Scientist: The target is a bacterial DUF1905 domain-containing protein, with this sequence: MKTYEFDAIIKGQELIDGAFIEFPYVVEEEFGTKGRVKVAVTFDGYEYRGSLVKMGHTCHILGITQKIRKEINKQPGEIVHVVLKKDEEPRVVEVPEDLQEELNKNIEAAEFFKSLSYTNQKKFVSWILSAKKAETRSKRIMDTIFMLKEKEVRP

The starting minibinder is: ESIYKYIEFLENEEGIQKVREGMKDKDKRRRLLRLLFKGLNDEELSEEDKEEIRDLFKEMGAKELDSVDFDSEELFDVIVEIVDKALQ

Colleague: Every structure and every change in binding here comes from computation, not measurement.

Scientist: The first mutation is G39Y, in the binder's third helix, where the glycine has no steady contact with the target. What does a large ring do there?

Colleague: The variant ranks about level with the starting design, which remains the parent. The tyrosine only grazes target R36. The binder shifts, and its F37 trades target G18 and F20 for V53 and I61, with no apparent net benefit.

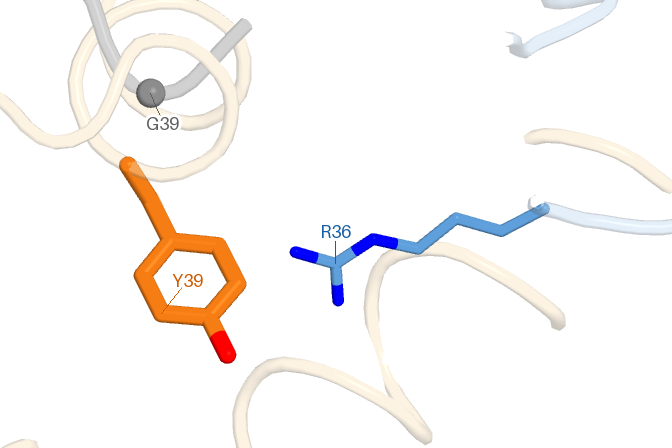
Binder mutation G39Y is shown near target R36, with the old residue in gray, the new one in orange and the target in blue. Here and below, any dashes link polar atoms that lie close in one sampled model; the text counts only contacts that most of the models share.

Scientist: In the same helix, binder L33 rests against target L15 and I16. What about L33S?

Colleague: Predicted affinity hardly moves, and the parent stays. Serine makes no lasting contact, but the pose adjusts: binder R34 reaches target I16, and binder F37 again moves onto target V53 and I61. Those contacts may make up for the missing leucine.

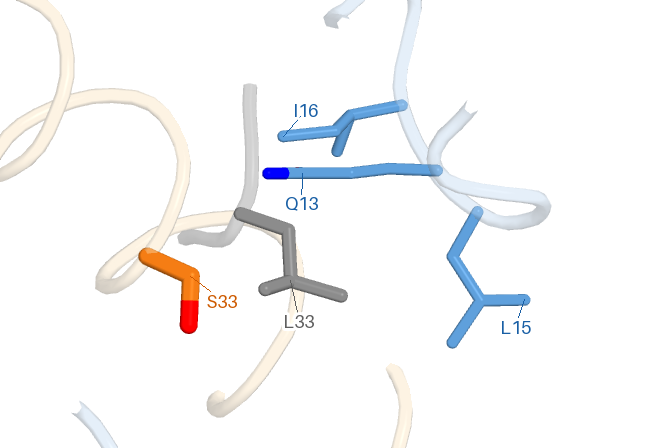
Binder mutation L33S is shown with target Q13, L15 and I16.

Scientist: Further along that helix, binder L40 packs against V53, I61 and G63 on the target's strands. How does L40W fare?

Colleague: It is far less likely to bind, by the model, and is dropped. No reliable pose emerges, so there are no new contacts to describe. Tryptophan may simply be too bulky for the space between the helix and those strands.

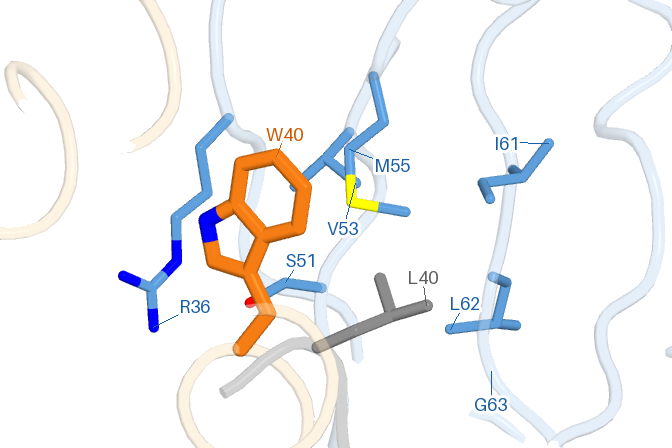
Binder mutation L40W is overlaid on the parent's pose, among target residues including V53, I61 and G63.

Scientist: Binder S72 sits in the loop just before the fifth helix, without a steady partner on the target. What happens with S72N?

Colleague: Predicted affinity rises sharply, and this variant becomes the parent. The asparagine packs against T119 in a target helix. Elsewhere, binder N41 gains a hydrogen bond to target Y48 and binder L40 meets target R36, while binder F37 leaves target G18 and F20 for I61. The longer polar side chain may help seat the loop, though the benefit could be spread across these rearrangements.

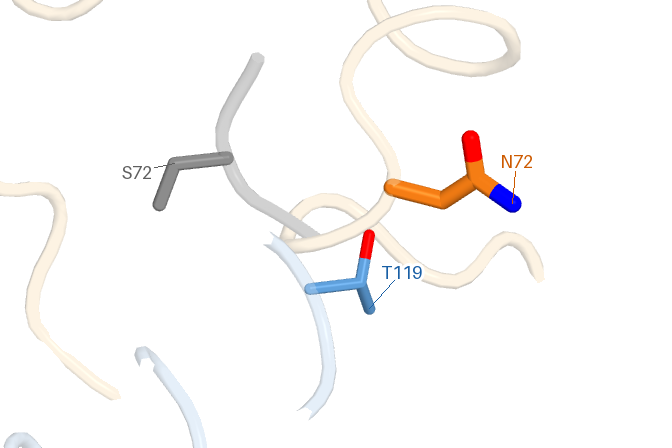
Binder mutation S72N is shown beside target T119, with the old binder overlaid on the new pose.

Scientist: Next door, in the fifth helix, binder E73 packs against target K38 and R91 and forms salt bridges with both. And E73L?

Colleague: That ranks lower, so glutamate stays. Leucine lies against target R91 and Y118 but cannot pair with a positive charge. The added nonpolar contact probably fails to repay the lost salt bridges.

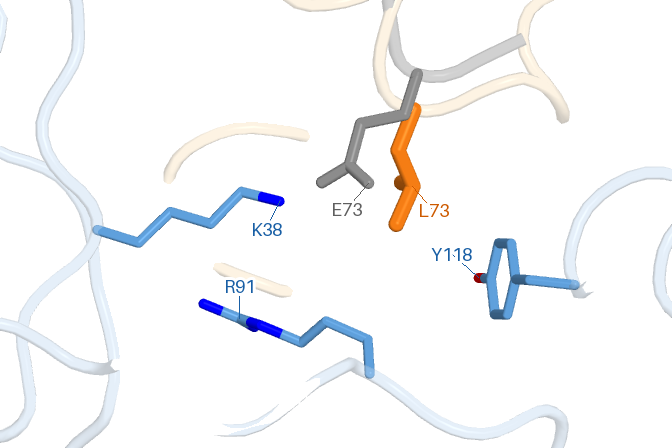
Binder mutation E73L is shown with target K38, R91 and Y118.

Scientist: In this parent, binder L40 touches target R36 and V53. What if L40G removes the side chain?

Colleague: Predicted affinity falls steeply, and the leucine is kept. The glycine backbone hydrogen-bonds to target S51, but the side-chain packing is gone, and neighboring binder N41 loses a hydrogen bond to target Y48 and its contact with T65. Glycine likely leaves a gap, and may also loosen the helix. Together with the tryptophan result, this suggests that size matters in both directions.

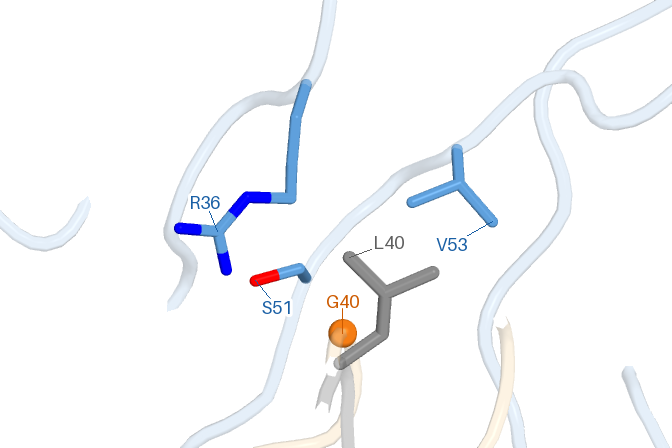
Binder mutation L40G is shown with target R36, S51 and V53.

Scientist: Binder E44, in the loop after the third helix, forms a salt bridge with target K122. What does E44R do?

Colleague: The variant ranks far below the parent and is set aside. Arginine finds no stable partner, the pose shifts, and the salt bridges from binder D69 to target K123 and from binder E73 to target R91 also disappear. A positive side chain is plausibly repelled by the lysines on this target helix.

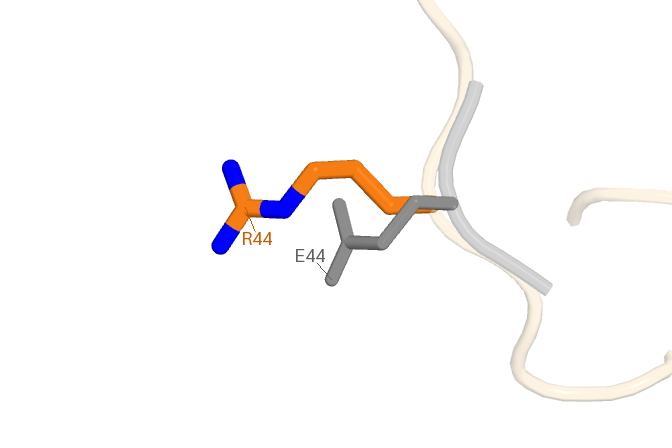
Binder mutation E44R is shown with the old binder overlaid on the new pose and no target residue near enough to draw.

Scientist: Binder D71, in the loop before the fifth helix, lies against that same target K122. How about D71K?

Colleague: By the model, it is much less likely to bind, so the parent is unchanged. The lysine holds no contact, and the binder moves. Binder E44 and D69 lose their salt bridges to target K122 and K123, and binder N41 loses its backbone hydrogen bond to target Y48. Although the aspartate has no salt bridge of its own, its charge probably suits this positive patch.

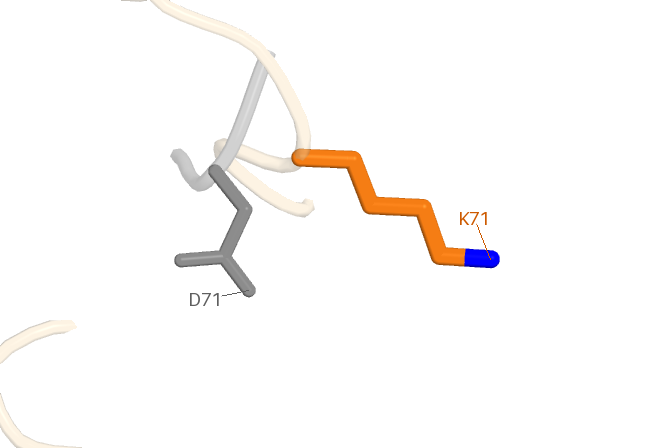
Binder mutation D71K is shown with the old binder overlaid on the new pose and no target residue within drawing range.

Scientist: Binder K85, late in the fifth helix, makes no consistent contact with the target. What comes of K85R?

Colleague: It ranks higher and takes over as the parent, carrying S72N with it. Arginine makes no consistent contact either, and binder N41 gives up one hydrogen bond to target Y48 while keeping the one from its backbone. The contacts don't explain the gain.

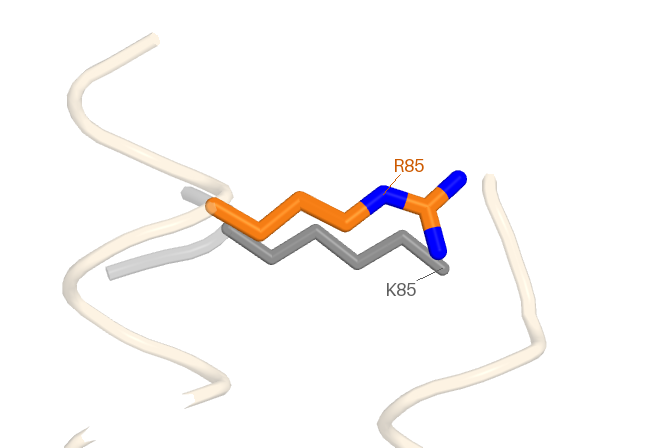
Binder mutation K85R is shown with no target residue close enough to appear.

Scientist: Besides that backbone bond, binder N41 packs against target T65 from the end of the third helix. What about N41D?

Colleague: Predicted affinity falls, and asparagine is retained. The aspartate hydrogen-bonds to target Y48, and binder L40 picks up target S51, but the backbone bond and the T65 contact are lost. With nearly the same shape, the charged side chain may be harder to shield from water than the neutral amide.

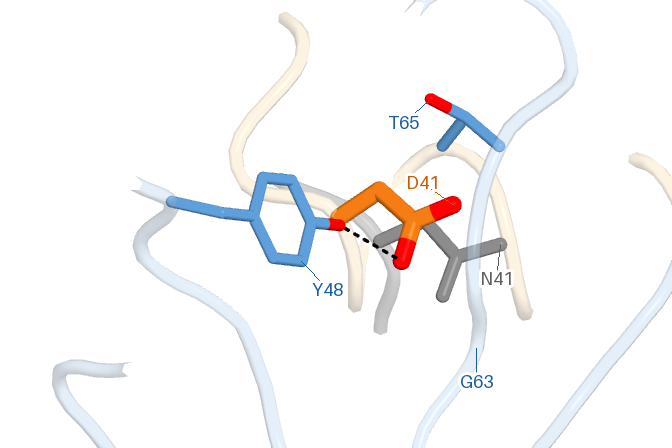
Binder mutation N41D is shown with target Y48, G63 and T65.

Scientist: In the fifth helix, binder D77 has a salt bridge to target R36. D77E keeps the charge and adds a carbon. Does that matter?

Colleague: It ranks much lower and is not carried forward. The glutamate still pairs with target R36 and now packs against it too. However, binder F76 loses target R36 and binder F37 loses target M55, despite new contacts such as binder R34 with target D17. The extra length may disturb the packing around the arginine, so keeping a salt bridge is no guarantee of a good fit.

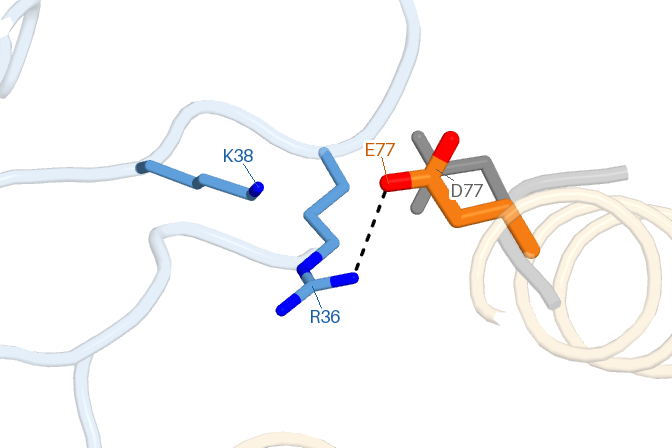
Binder mutation D77E is shown with target R36 and K38.

Scientist: Binder E43, in the loop after the third helix, only brushes target T65. What is the result of E43K?

Colleague: There is a large drop in predicted affinity, and the parent stands. Lysine has no steady contact, and losing so faint a touch hardly explains the drop. One possibility is that the target's positive patches favor an acidic loop even without direct pairing.

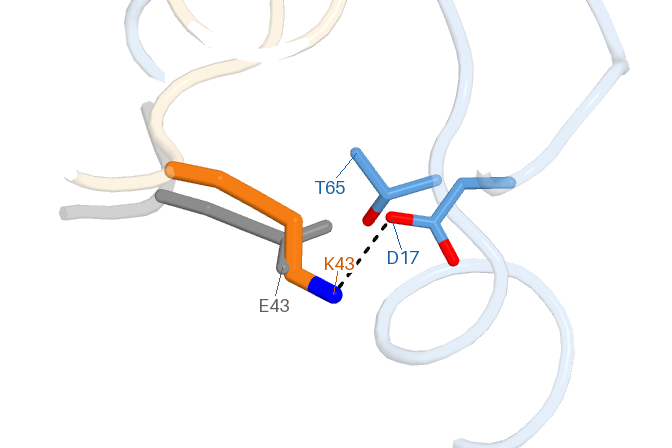
Binder mutation E43K is shown with target D17 and T65.

Scientist: At the end of the fifth helix, binder L87 packs against M55 and G56 in a target loop. How does its isomer do, in L87I?

Colleague: The model makes it less likely to bind, so leucine stays. Isoleucine touches the same residues, but binder D84 loses its hydrogen bond to the backbone of target G56, and binder K26 leaves target L15. Branching closer to the backbone may alter how the helix end sits against the loop.

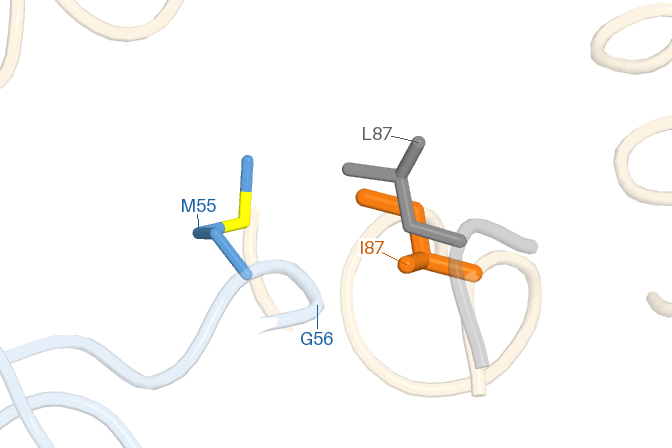
Binder mutation L87I is shown with target M55 and G56.

Scientist: Binder D69, in the loop before the fifth helix, forms a salt bridge with target K123. And D69E?

Colleague: Predicted affinity falls a long way, and the mutation is discarded. Glutamate makes no lasting contact. Binder E44 also loses its salt bridge to target K122, and binder D84 its bond to target G56. The charge is the same, so the shorter reach of aspartate, or its effect on the loop's shape, probably matters.

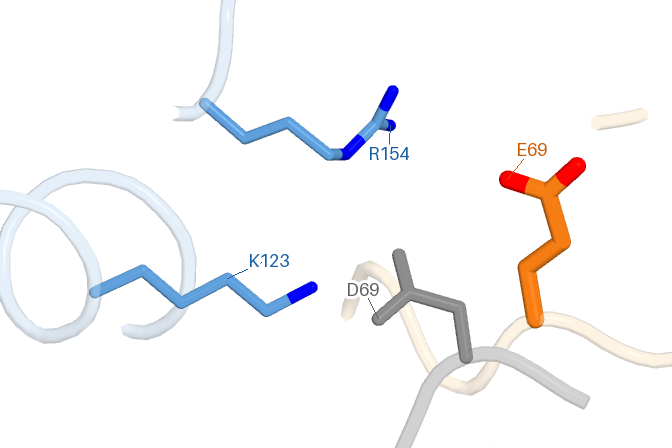
Binder mutation D69E is shown with target K123 and R154.

Scientist: Binder L40 still rests on target R36 and V53. What does L40Y give?

Colleague: This variant ranks lower, and the parent is kept. Tyrosine holds both contacts and adds target M55, but the pose shifts: binder K26 and R29 come off target L15, and binder F37 leaves target I16 for F20 and G63. The ring seems to fit only by displacing the helix. Leucine outranks each replacement tried, consistent with a site suited to a medium-sized nonpolar side chain.

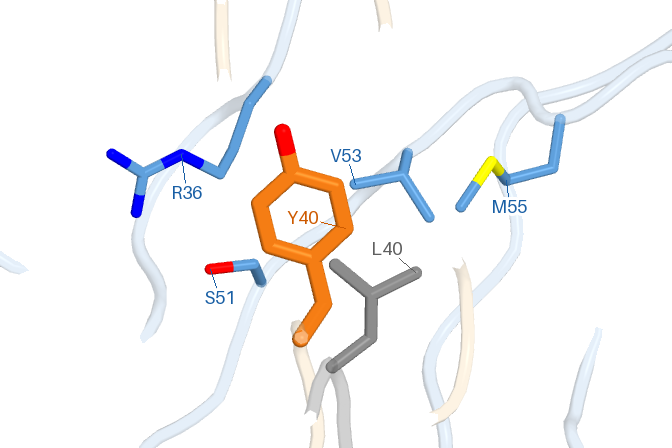
Binder mutation L40Y is shown with target R36, S51, V53 and M55.

Scientist: Which design is best overall?

Colleague: The one combining S72N and K85R, which ranks far above the start and has a confidently predicted interface: ESIYKYIEFLENEEGIQKVREGMKDKDKRRRLLRLLFKGLNDEELSEEDKEEIRDLFKEMGAKELDSVDFDNEELFDVIVEIVDRALQ

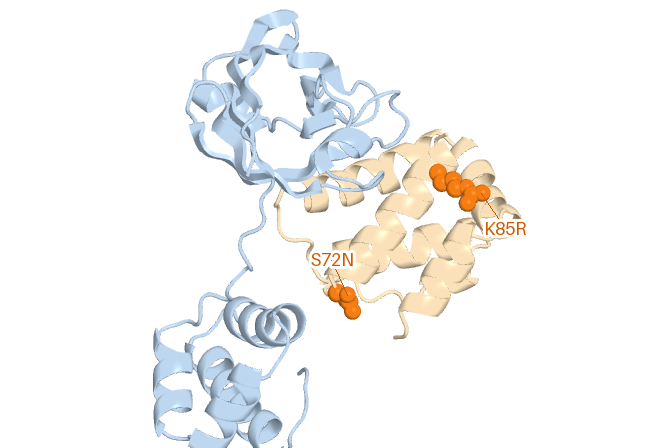
The final complex is shown with the target in pale blue, the binder in pale orange and the side chains that differ from the start as orange spheres.

Scientist: So what does this target want from a binder?

Colleague: The predictions favor a nonpolar center, with binder F37 against target I16, V53, M55 and I61, and leucine at binder position 40 against target R36 and V53. Binder L36 and L87 cover target M55, and binder D84 hydrogen-bonds to that loop's backbone. Neutral binder N41 suits target Y48 and T65.

Around this center, they favor acids of particular lengths: binder E44, D69, E73 and D77 pair with target K122, K123, K38 and R36, respectively. Asparagine at binder position 72 and arginine at 85 are preferred, though neither has a steady target contact in the final model. Binder positions 33 and 39 tolerate the mutations tried.

The predictions argue against positive charges at binder positions 43, 44 and 71, glycine or large rings at 40, and leucine at 73. They also disfavor seemingly mild swaps in the binder: aspartate at 41, glutamate at 69 or 77, and isoleucine at 87.